Researcher: A phenylalanine sits on a strand at this site, flanked by acidic residues and arginines. It belongs to our target, a DUF3558 domain-containing protein from Streptomyces sp. CB03238.

Target sequence: MDSLCRLSKPLTLTIAGMTLLTVVSCDTSSPEVPASMCGTRIEPGLSRPLLEPLGEFDEFNRLDPEHPKTAPCVVSVDGDPALRFRLAFHSESPDLMKWANESSIVGLTNPSVIDLGFEASVVGNEGAIATEACRTAEGDRLTLSVVAPRVPPAKENLRPAIEKFMKAYMNNTIAMLGCGGTKR

Starting minibinder, 66 residues: QNEEELRRFFFRKYREFIRAARERGGVDREALRAFSREVFRRAIDDGNDYFFDEMSGFFAELRFLQ

In silico complex, binder last:
């Protein structure tokens, strides 16, 4: 449906010379949380905690499935980067804790190994990194990182939301790319 | 050199944004959004992922400059 909101219909009910108007307004200017980011569908309820405070969204996506070794993507709120994604294809299993502790690009605060159902995953205070088997022309593995720059690095309270987000987002990314999930 | 042109482009746009912020007496959200769009579009058009990543960090920290 290209029109995002149904028009409000006034309901006029005249009772004893009184008119009651019931108005359902869909256009009260709340910013909508995107249902897709950087080419991957994601439930807005999973994204919302990482995107608040809301505003006007922009997406800057360098992902090209035909030519990627690595591909950055940024989702911004009112010009402020709220989520940074990086998709990398490679042949060998990366050491995600080393990346989380040492990388200037995908590094995380207080990183720890977690089981999200992928080959490997790490969560930090402000993001997560996950690797899964994904055979493509660029390699046998996909590594996805998500960093939320608006989350203060010293705050641990969003780790559960980041875990839920990464589990869903990584699964949907794998499904969208058509990975076999296993290497023979 | 393409790197020199990118730097000149960035500082020109940054100065325009700072001027707008001074005239308003604070960060103008529409100006910030426009500035970020121009910068990221240039990075995408040039295929320059180093510039893209650098700008992602810059805008993430910019909120502390007023």
């Amino acid at each position: 449906m290209d029109s995002l909101c149904r028009l409000s219909k006034p309901l006029t009910l005249t009772i004893a010379g009184m008119t009651l108007l019931t108005v359902v307004s869909c256009d009260t200017s709340s910013p909508e949380v995107p249902a897709s980011m950087c080419g991957t569908r994601i439930e807005p309820g999973l994204s919302r905690p990482l995107l608040e405070p809301l505003g006007e969204f922009d997406e800057f996506n360098r992902l090209d499935p035909e030519h990627p070794k690595t591909a950055p993507c940024v989702v911004s709120v009112d010009g402020d980067p709220a989520l940074r994604f990086r998709l990398a294809f490679h042949s060998e299993s990366p050491d995600l804790m080393k990346w989380a502790n040492e990388s200037s690009i995908v590094g995380l605060t207080n990183p720890s190994v977690i089981d999200l159902g992928f080959e490997a995953s790490v969560v930090g205070n402000e993001g997560a990194i996950a690797t899964e088997a994904c055979r493509t022309a660029e390699g046998d593995r996909l590594t996805l990182s998500v960093v939320a720059p608006r989350v203060p690095p010293a705050k641990e309270n969003l780790r559960p939301a980041i875990e839920k987000f990464m589990k869903a987002y990584m699964n949907n990314t794998i499904a969208m790319l058509g990975c076999g999930g296993t290497k023979r | 050199q393409n790197e020199e042109e990118l730097r000149r482009f960035f500082f020109r746009k940054y100065r325009e944004f700072i001027r707008a912020a001074r005239e308003r007496g604070g960060v103008d959200r529409e100006a910030l959004r426009a500035f970020s769009r121009e910068v990221f579009r240039r990075a995408i058009d040039d295929g320059n992922d180093y510039f893209f990543d650098e700008m992602s960090g810059f805008f993430a920290e910019l909120r502390f400059l007023q």

Modeller: That residue is the target's Phe60, and the binder faces it with helices 2 and 3. All structures and binding effects here are computed, not measured, and may be mistaken.

Researcher: Would p.Phe40Leu, p.Ser56Ile and p.Phe59Leu together make this binder worse or better?

Modeller: Much worse, by prediction, with no reliable pose. The binder's Phe40 and Phe59 originally rest on target Phe60 and Pro81, while its Ser56 grazes Val74, Pro81 and Arg84. Losing two rings may loosen that fit, but the mutations cannot be separated.

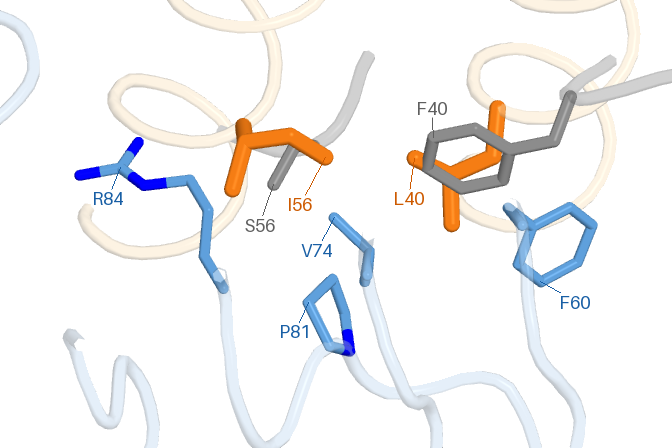
Binder p.Ser56Ile and p.Phe40Leu near Phe60, Val74, Pro81 and Arg84, with old side chains gray, new ones orange and target residues blue. Dashes in these pictures mark polar contacts in a single prediction; a bond that most other predictions lack is treated as absent in the text.

Researcher: Would one expect a mutant with p.Ile44Leu, p.Asp49Thr and p.Ser56Leu to bind less well than the running best?

Modeller: Yes, far weaker binding is expected, and its placement is uncertain. Binder Ile44 lies against target Phe60 and Arg62, and binder Asp49 forms a salt bridge with that arginine. Threonine lacks the charge, which is one possible cause.

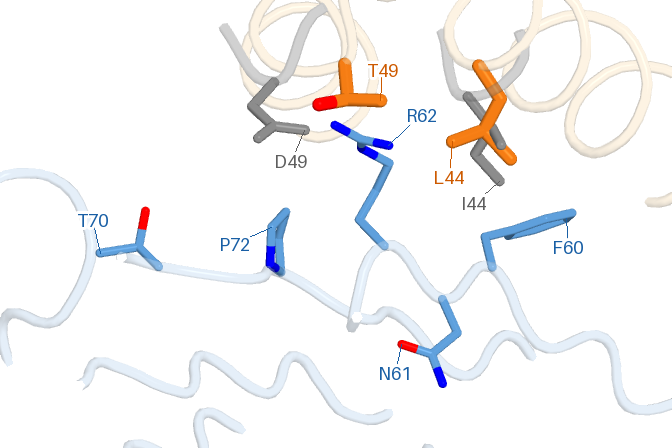
Binder p.Asp49Thr and p.Ile44Leu, overlaid on the earlier pose, near target Phe60, Arg62 and Pro72.

Researcher: Rate p.Ser56Thr alone: helps, hurts or neutral?

Modeller: It is predicted to hurt badly. Threonine adds a methyl group on helix 3 and settles against target Val74 and Pro81, which serine only brushes. That closer contact does not explain the loss.

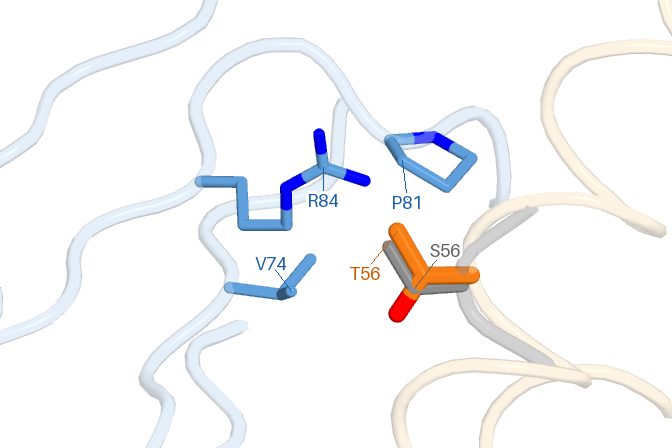
Binder p.Ser56Thr beside target Val74, Pro81 and Arg84.

Researcher: Does combining p.Arg33Met, p.Ser36Arg and p.Ser56His enhance binding?

Modeller: No, predicted binding drops sharply, leaving no dependable pose. Methionine cannot keep binder Arg33's salt bridge to target Asp58, and both serines give way to bulky residues. Any of these could contribute.

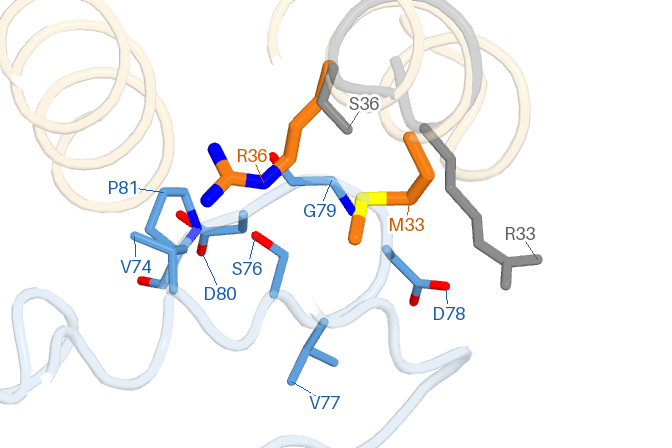
Binder p.Arg33Met and p.Ser36Arg, overlaid on the earlier pose, near target Val74, Asp78, Gly79 and Pro81.

Researcher: Should p.Ser36Ala be considered a downgrade?

Modeller: Yes, a large predicted downgrade, without a convincing pose. Binder Ser36, on helix 2, only skims target Phe60 and Gly79. Its hydroxyl may matter, though those light contacts don't show why.

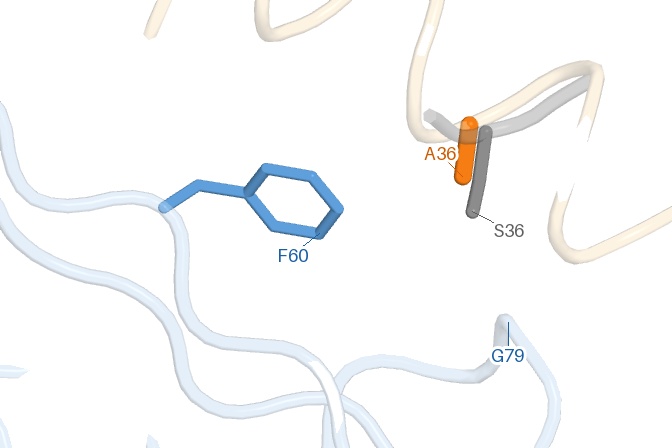
Binder p.Ser36Ala beside target Phe60 and Gly79.

Researcher: Suppose p.Phe40Tyr were introduced. What would happen to binding?

Modeller: It would probably weaken greatly. The ring stays on target Phe60 and also reaches Val74. A hydroxyl can be costly in nonpolar surroundings, but the contacts offer no clear reason here.

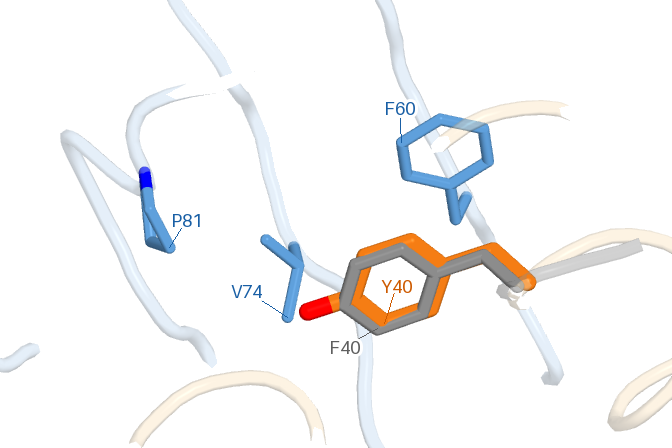
Binder p.Phe40Tyr near target Phe60, Val74 and Pro81.

Researcher: Would p.Leu32Ser make the binder worse or better?

Modeller: Far worse, the predictions say, with no settled pose. Leu32 on binder helix 2 covers target Gly79, in a loop. Serine is presumably too short to do the same.

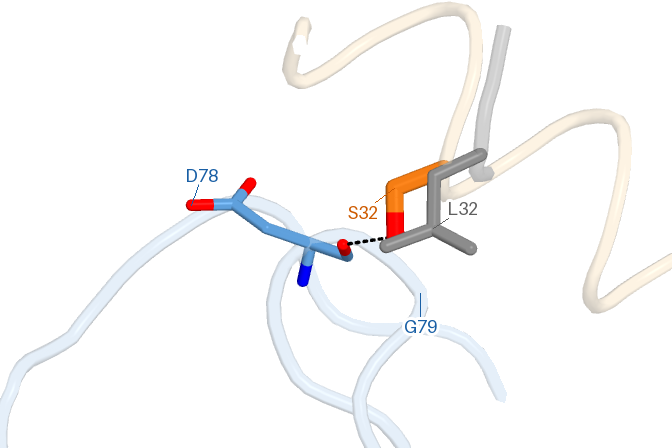
Binder p.Leu32Ser near target Asp78 and Gly79.

Researcher: Would one anticipate weaker binding from p.Arg37Lys, p.Phe40Leu and p.Ala60Pro together?

Modeller: Yes, much weaker binding is anticipated, and the pose is unresolved. Binder Arg37 pairs with target Asp58 and, like binder Phe40, leans on Phe60. Both contacts are at risk, and proline may also distort helix 3, so no single cause stands out.

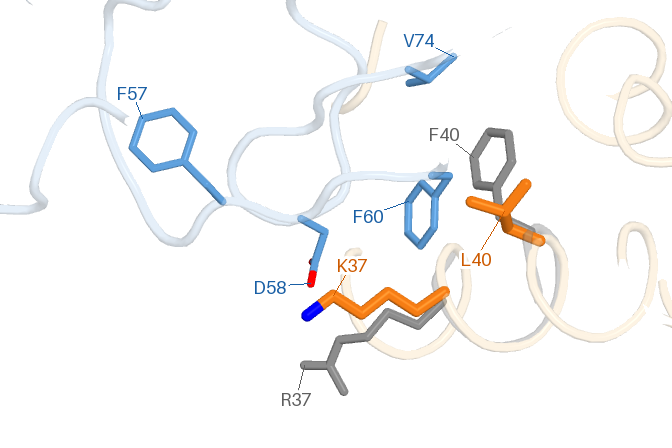
Binder p.Arg37Lys and p.Phe40Leu, overlaid on the earlier pose, near target Asp58, Phe60 and Val74.

Researcher: Does p.Arg29Tyr help, hurt or do neither?

Modeller: It hurts greatly in the prediction, which finds no trustworthy pose. Arg29 on binder helix 2 makes a salt bridge with target Asp78. Uncharged tyrosine cannot, which plausibly explains the loss.

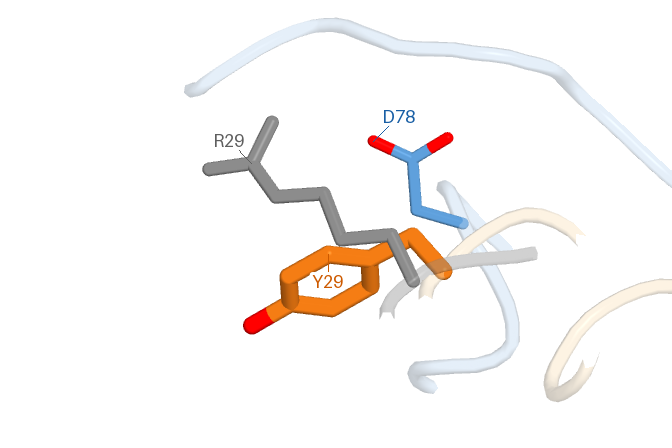
Binder p.Arg29Tyr, overlaid on the earlier pose, beside target Asp78.

Researcher: Does p.Arg37Asn enhance binding?

Modeller: No, it reduces predicted binding. Asparagine still touches target Phe60 but loses both the packing and the salt bridge with Asp58. Binder Ser36 and Phe40 gain contact with target Gly79 and Val74, apparently too little to compensate.

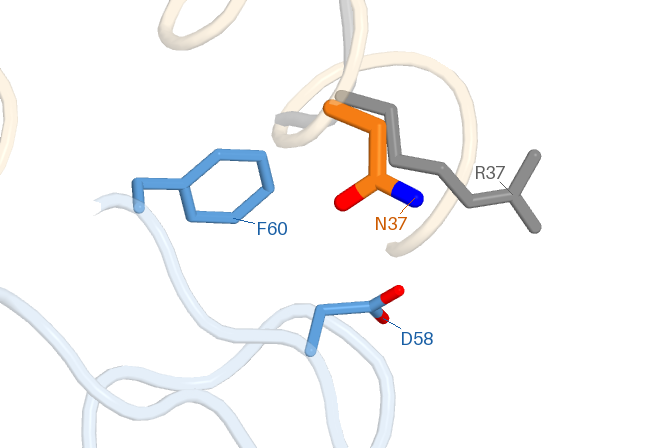
Binder p.Arg37Asn near target Asp58 and Phe60, with the old binder overlaid on the new pose.

Researcher: Is the mutant with p.Glu4Ala, p.Leu32Lys and p.Phe40Tyr a downgrade?

Modeller: Yes, a predicted downgrade. Position 4, on helix 1, has no lasting target contact either way. Lys32 keeps target Gly79 and adds a salt bridge to Asp80, while Tyr40 extends from Phe60 to Val74 and Pro81. Binder Arg37, however, stops packing against target Asp58. Gains and losses could be masking each other.

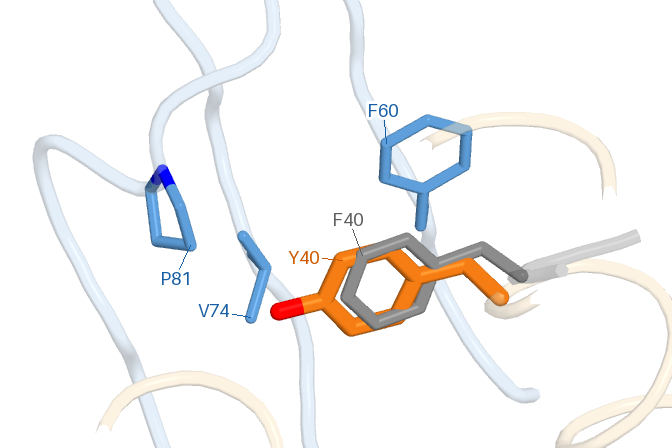
Binder p.Phe40Tyr among target Phe60, Val74 and Pro81.

Researcher: What would p.Ser36Arg do by itself?

Modeller: Binding would probably weaken severely, and no credible pose emerges. Arginine may crowd the space by target Phe60 and Gly79. Since little alanine also fares badly, size is unlikely to be the whole explanation.

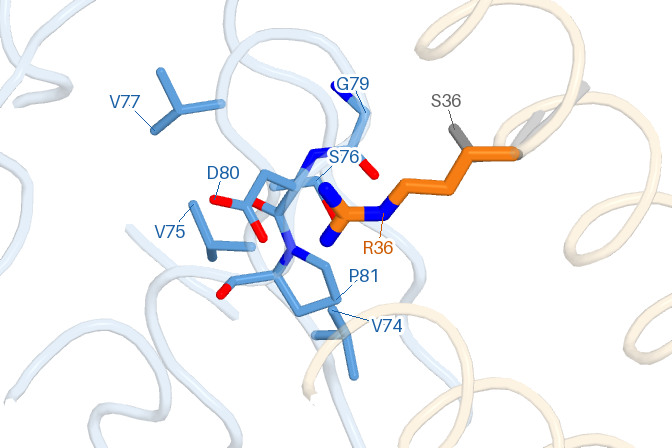
Binder p.Ser36Arg, overlaid on the earlier pose, near target Val74, Gly79, Asp80 and Pro81.

Researcher: And would p.Leu32Lys alone make the binder worse or better?

Modeller: Better, by prediction, and it becomes the running best. Lysine lies against target Gly79 as leucine does, and adds a salt bridge to Asp80. Its long carbon chain seems to supply the reach serine lacks, while its positive tip suits this acidic loop.

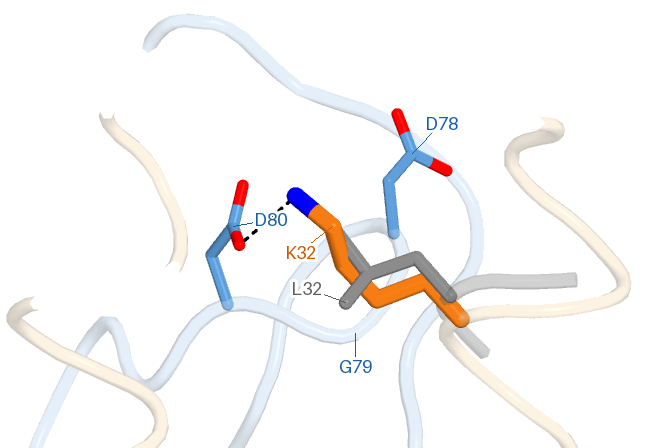
Binder p.Leu32Lys beside target Asp78, Gly79 and Asp80.

Researcher: With Lys32 in place, would one expect p.Gly57Asn to bind less well?

Modeller: No, comparable binding is expected, so it is not kept. Asparagine on helix 3 hydrogen-bonds to target Arg84, which glycine hardly reaches. But binder Arg63 loses its hydrogen bond to the backbone of target Pro149 and nears the like-charged Arg150. These effects may cancel.

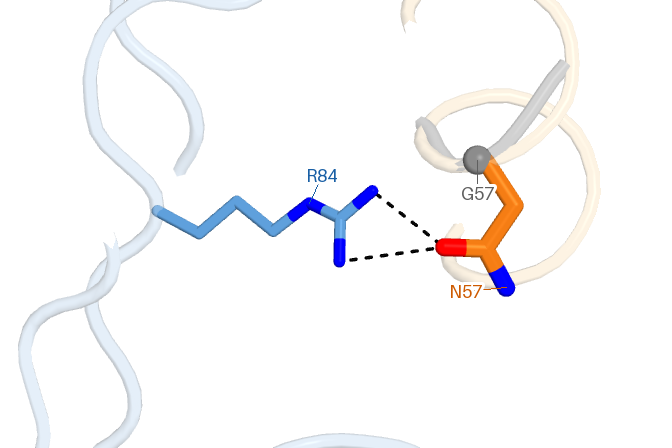
Binder p.Gly57Asn beside target Arg84.

Researcher: Rate p.Phe40Tyr, p.Asn48Ser and p.Ser56Thr together: helps, hurts or neutral?

Modeller: The set is predicted to help, and all three join Lys32 in the running best. Tyr40 stays on target Phe60, Thr56 nestles against Val74, Pro81 and Arg84, and loop residue 48 still only grazes Arg62. Binder Ala43 and Asp53 gain backbone hydrogen bonds with target Arg62 and Arg84, and binder Ile44 reaches Asn61.

Tyr40 and Thr56 each fare badly alone in the starting design, so context appears to matter, and no one mutation can take the credit.

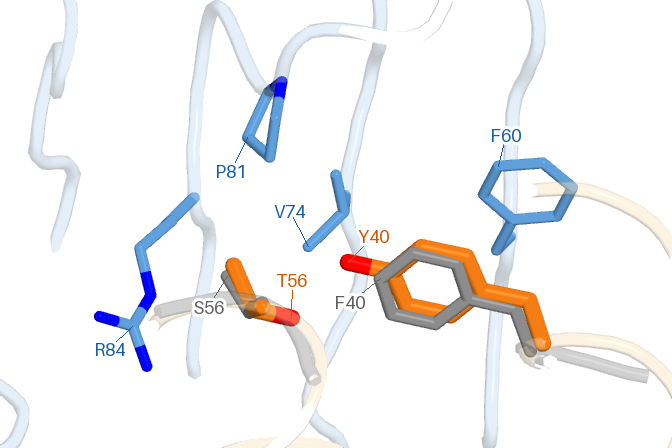
Binder p.Ser56Thr and p.Phe40Tyr near target Phe60, Val74, Pro81 and Arg84.

Researcher: Does adding p.Arg33Ser, p.Tyr40Gln and p.Phe59Trp enhance binding?

Modeller: No, modelled binding falls steeply and the pose becomes unreliable. The mutant gives up Arg33, which contacts target Glu56, Asp58 and Asp78, and the ring on Phe60. It also enlarges the ring facing target Pro81. Any of the three might be responsible.

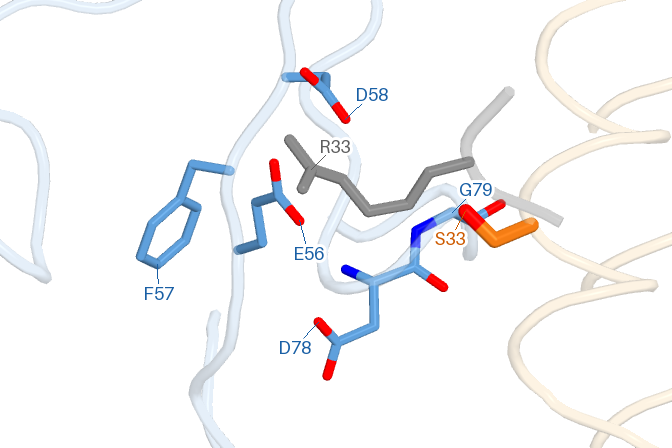
Binder p.Arg33Ser near target Glu56, Asp58 and Asp78.

Researcher: Would p.Lys32Gln, p.Asp53Phe and p.Arg63Ile amount to a downgrade?

Modeller: Yes, a major one is predicted, with no clear placement. In the running best, Lys32 pairs with target Asp80, Asp53 with target Arg84 and Arg86, and Arg63 bonds to the target's Pro149 backbone. Removing three charged side chains probably costs too many polar contacts.

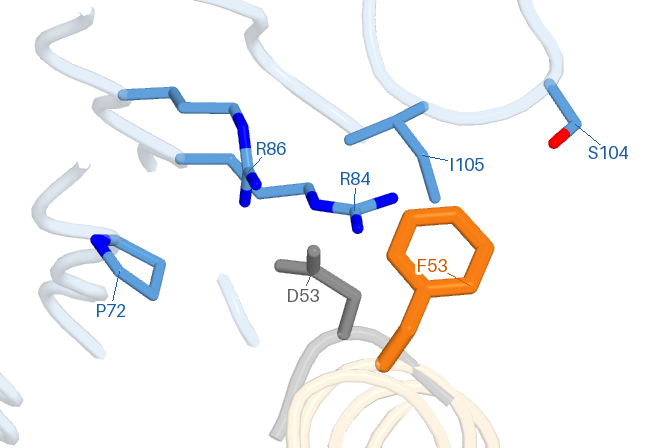
Binder p.Asp53Phe, overlaid on the earlier pose, near target Arg84, Arg86 and Ile105.

Researcher: Suppose p.Arg29Gln, p.Asp49Thr and p.Asp53Gln were introduced. What would happen?

Modeller: Binding would probably weaken a great deal, and the pose is in doubt. The replacements are polar but neutral, so they cannot maintain the salt bridges to target Asp78, Arg62, Arg84 and Arg86. That suggests polarity is no substitute for charge, though the individual effects are unknown.

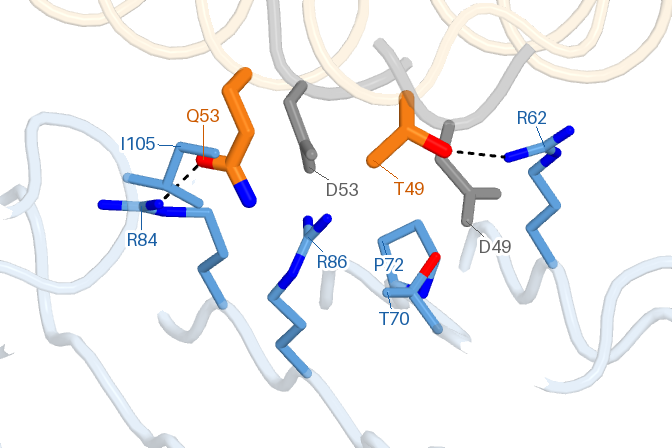
Binder p.Asp53Gln and p.Asp49Thr near target Arg62, Thr70, Arg84 and Arg86.

Researcher: Which design is best overall?

Modeller: The one carrying p.Leu32Lys, p.Phe40Tyr, p.Asn48Ser and p.Ser56Thr. It is predicted to bind far better than the start, with a confidently modelled interface.

Final sequence: QNEEELRRFFFRKYREFIRAARERGGVDREAKRAFSREVYRRAIDDGSDYFFDEMTGFFAELRFLQ

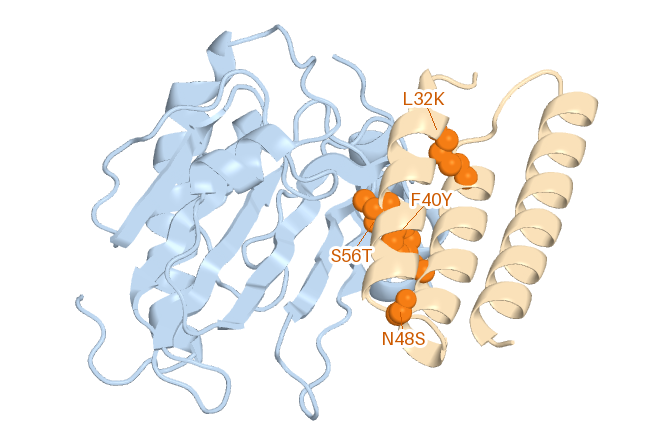
The final complex, with the target pale blue, the binder pale orange and side chains that differ from the start as orange spheres.

Researcher: What does this target want from a binder?

Modeller: The predictions favor a nonpolar center between two charged patches. On binder helix 2, long positive side chains at 29, 32, 33 and 37 meet target Asp78, Asp80 and Asp58. On helix 3, aspartates at 49 and 53 meet target Arg62, Arg84 and Arg86, while binder Arg63 reaches the Pro149 backbone.

In the center, they favor an aromatic ring at binder position 40, with Ile44 and Phe52, around target Phe60, and binder Phe59 on target Pro81. Tyr40 and Thr56 are favored only together, alongside Lys32 and Ser48. The predictions argue against neutralizing the salt bridges, shrinking position 32, replacing Ser36 with alanine or arginine, and assuming that an extra contact means tighter binding.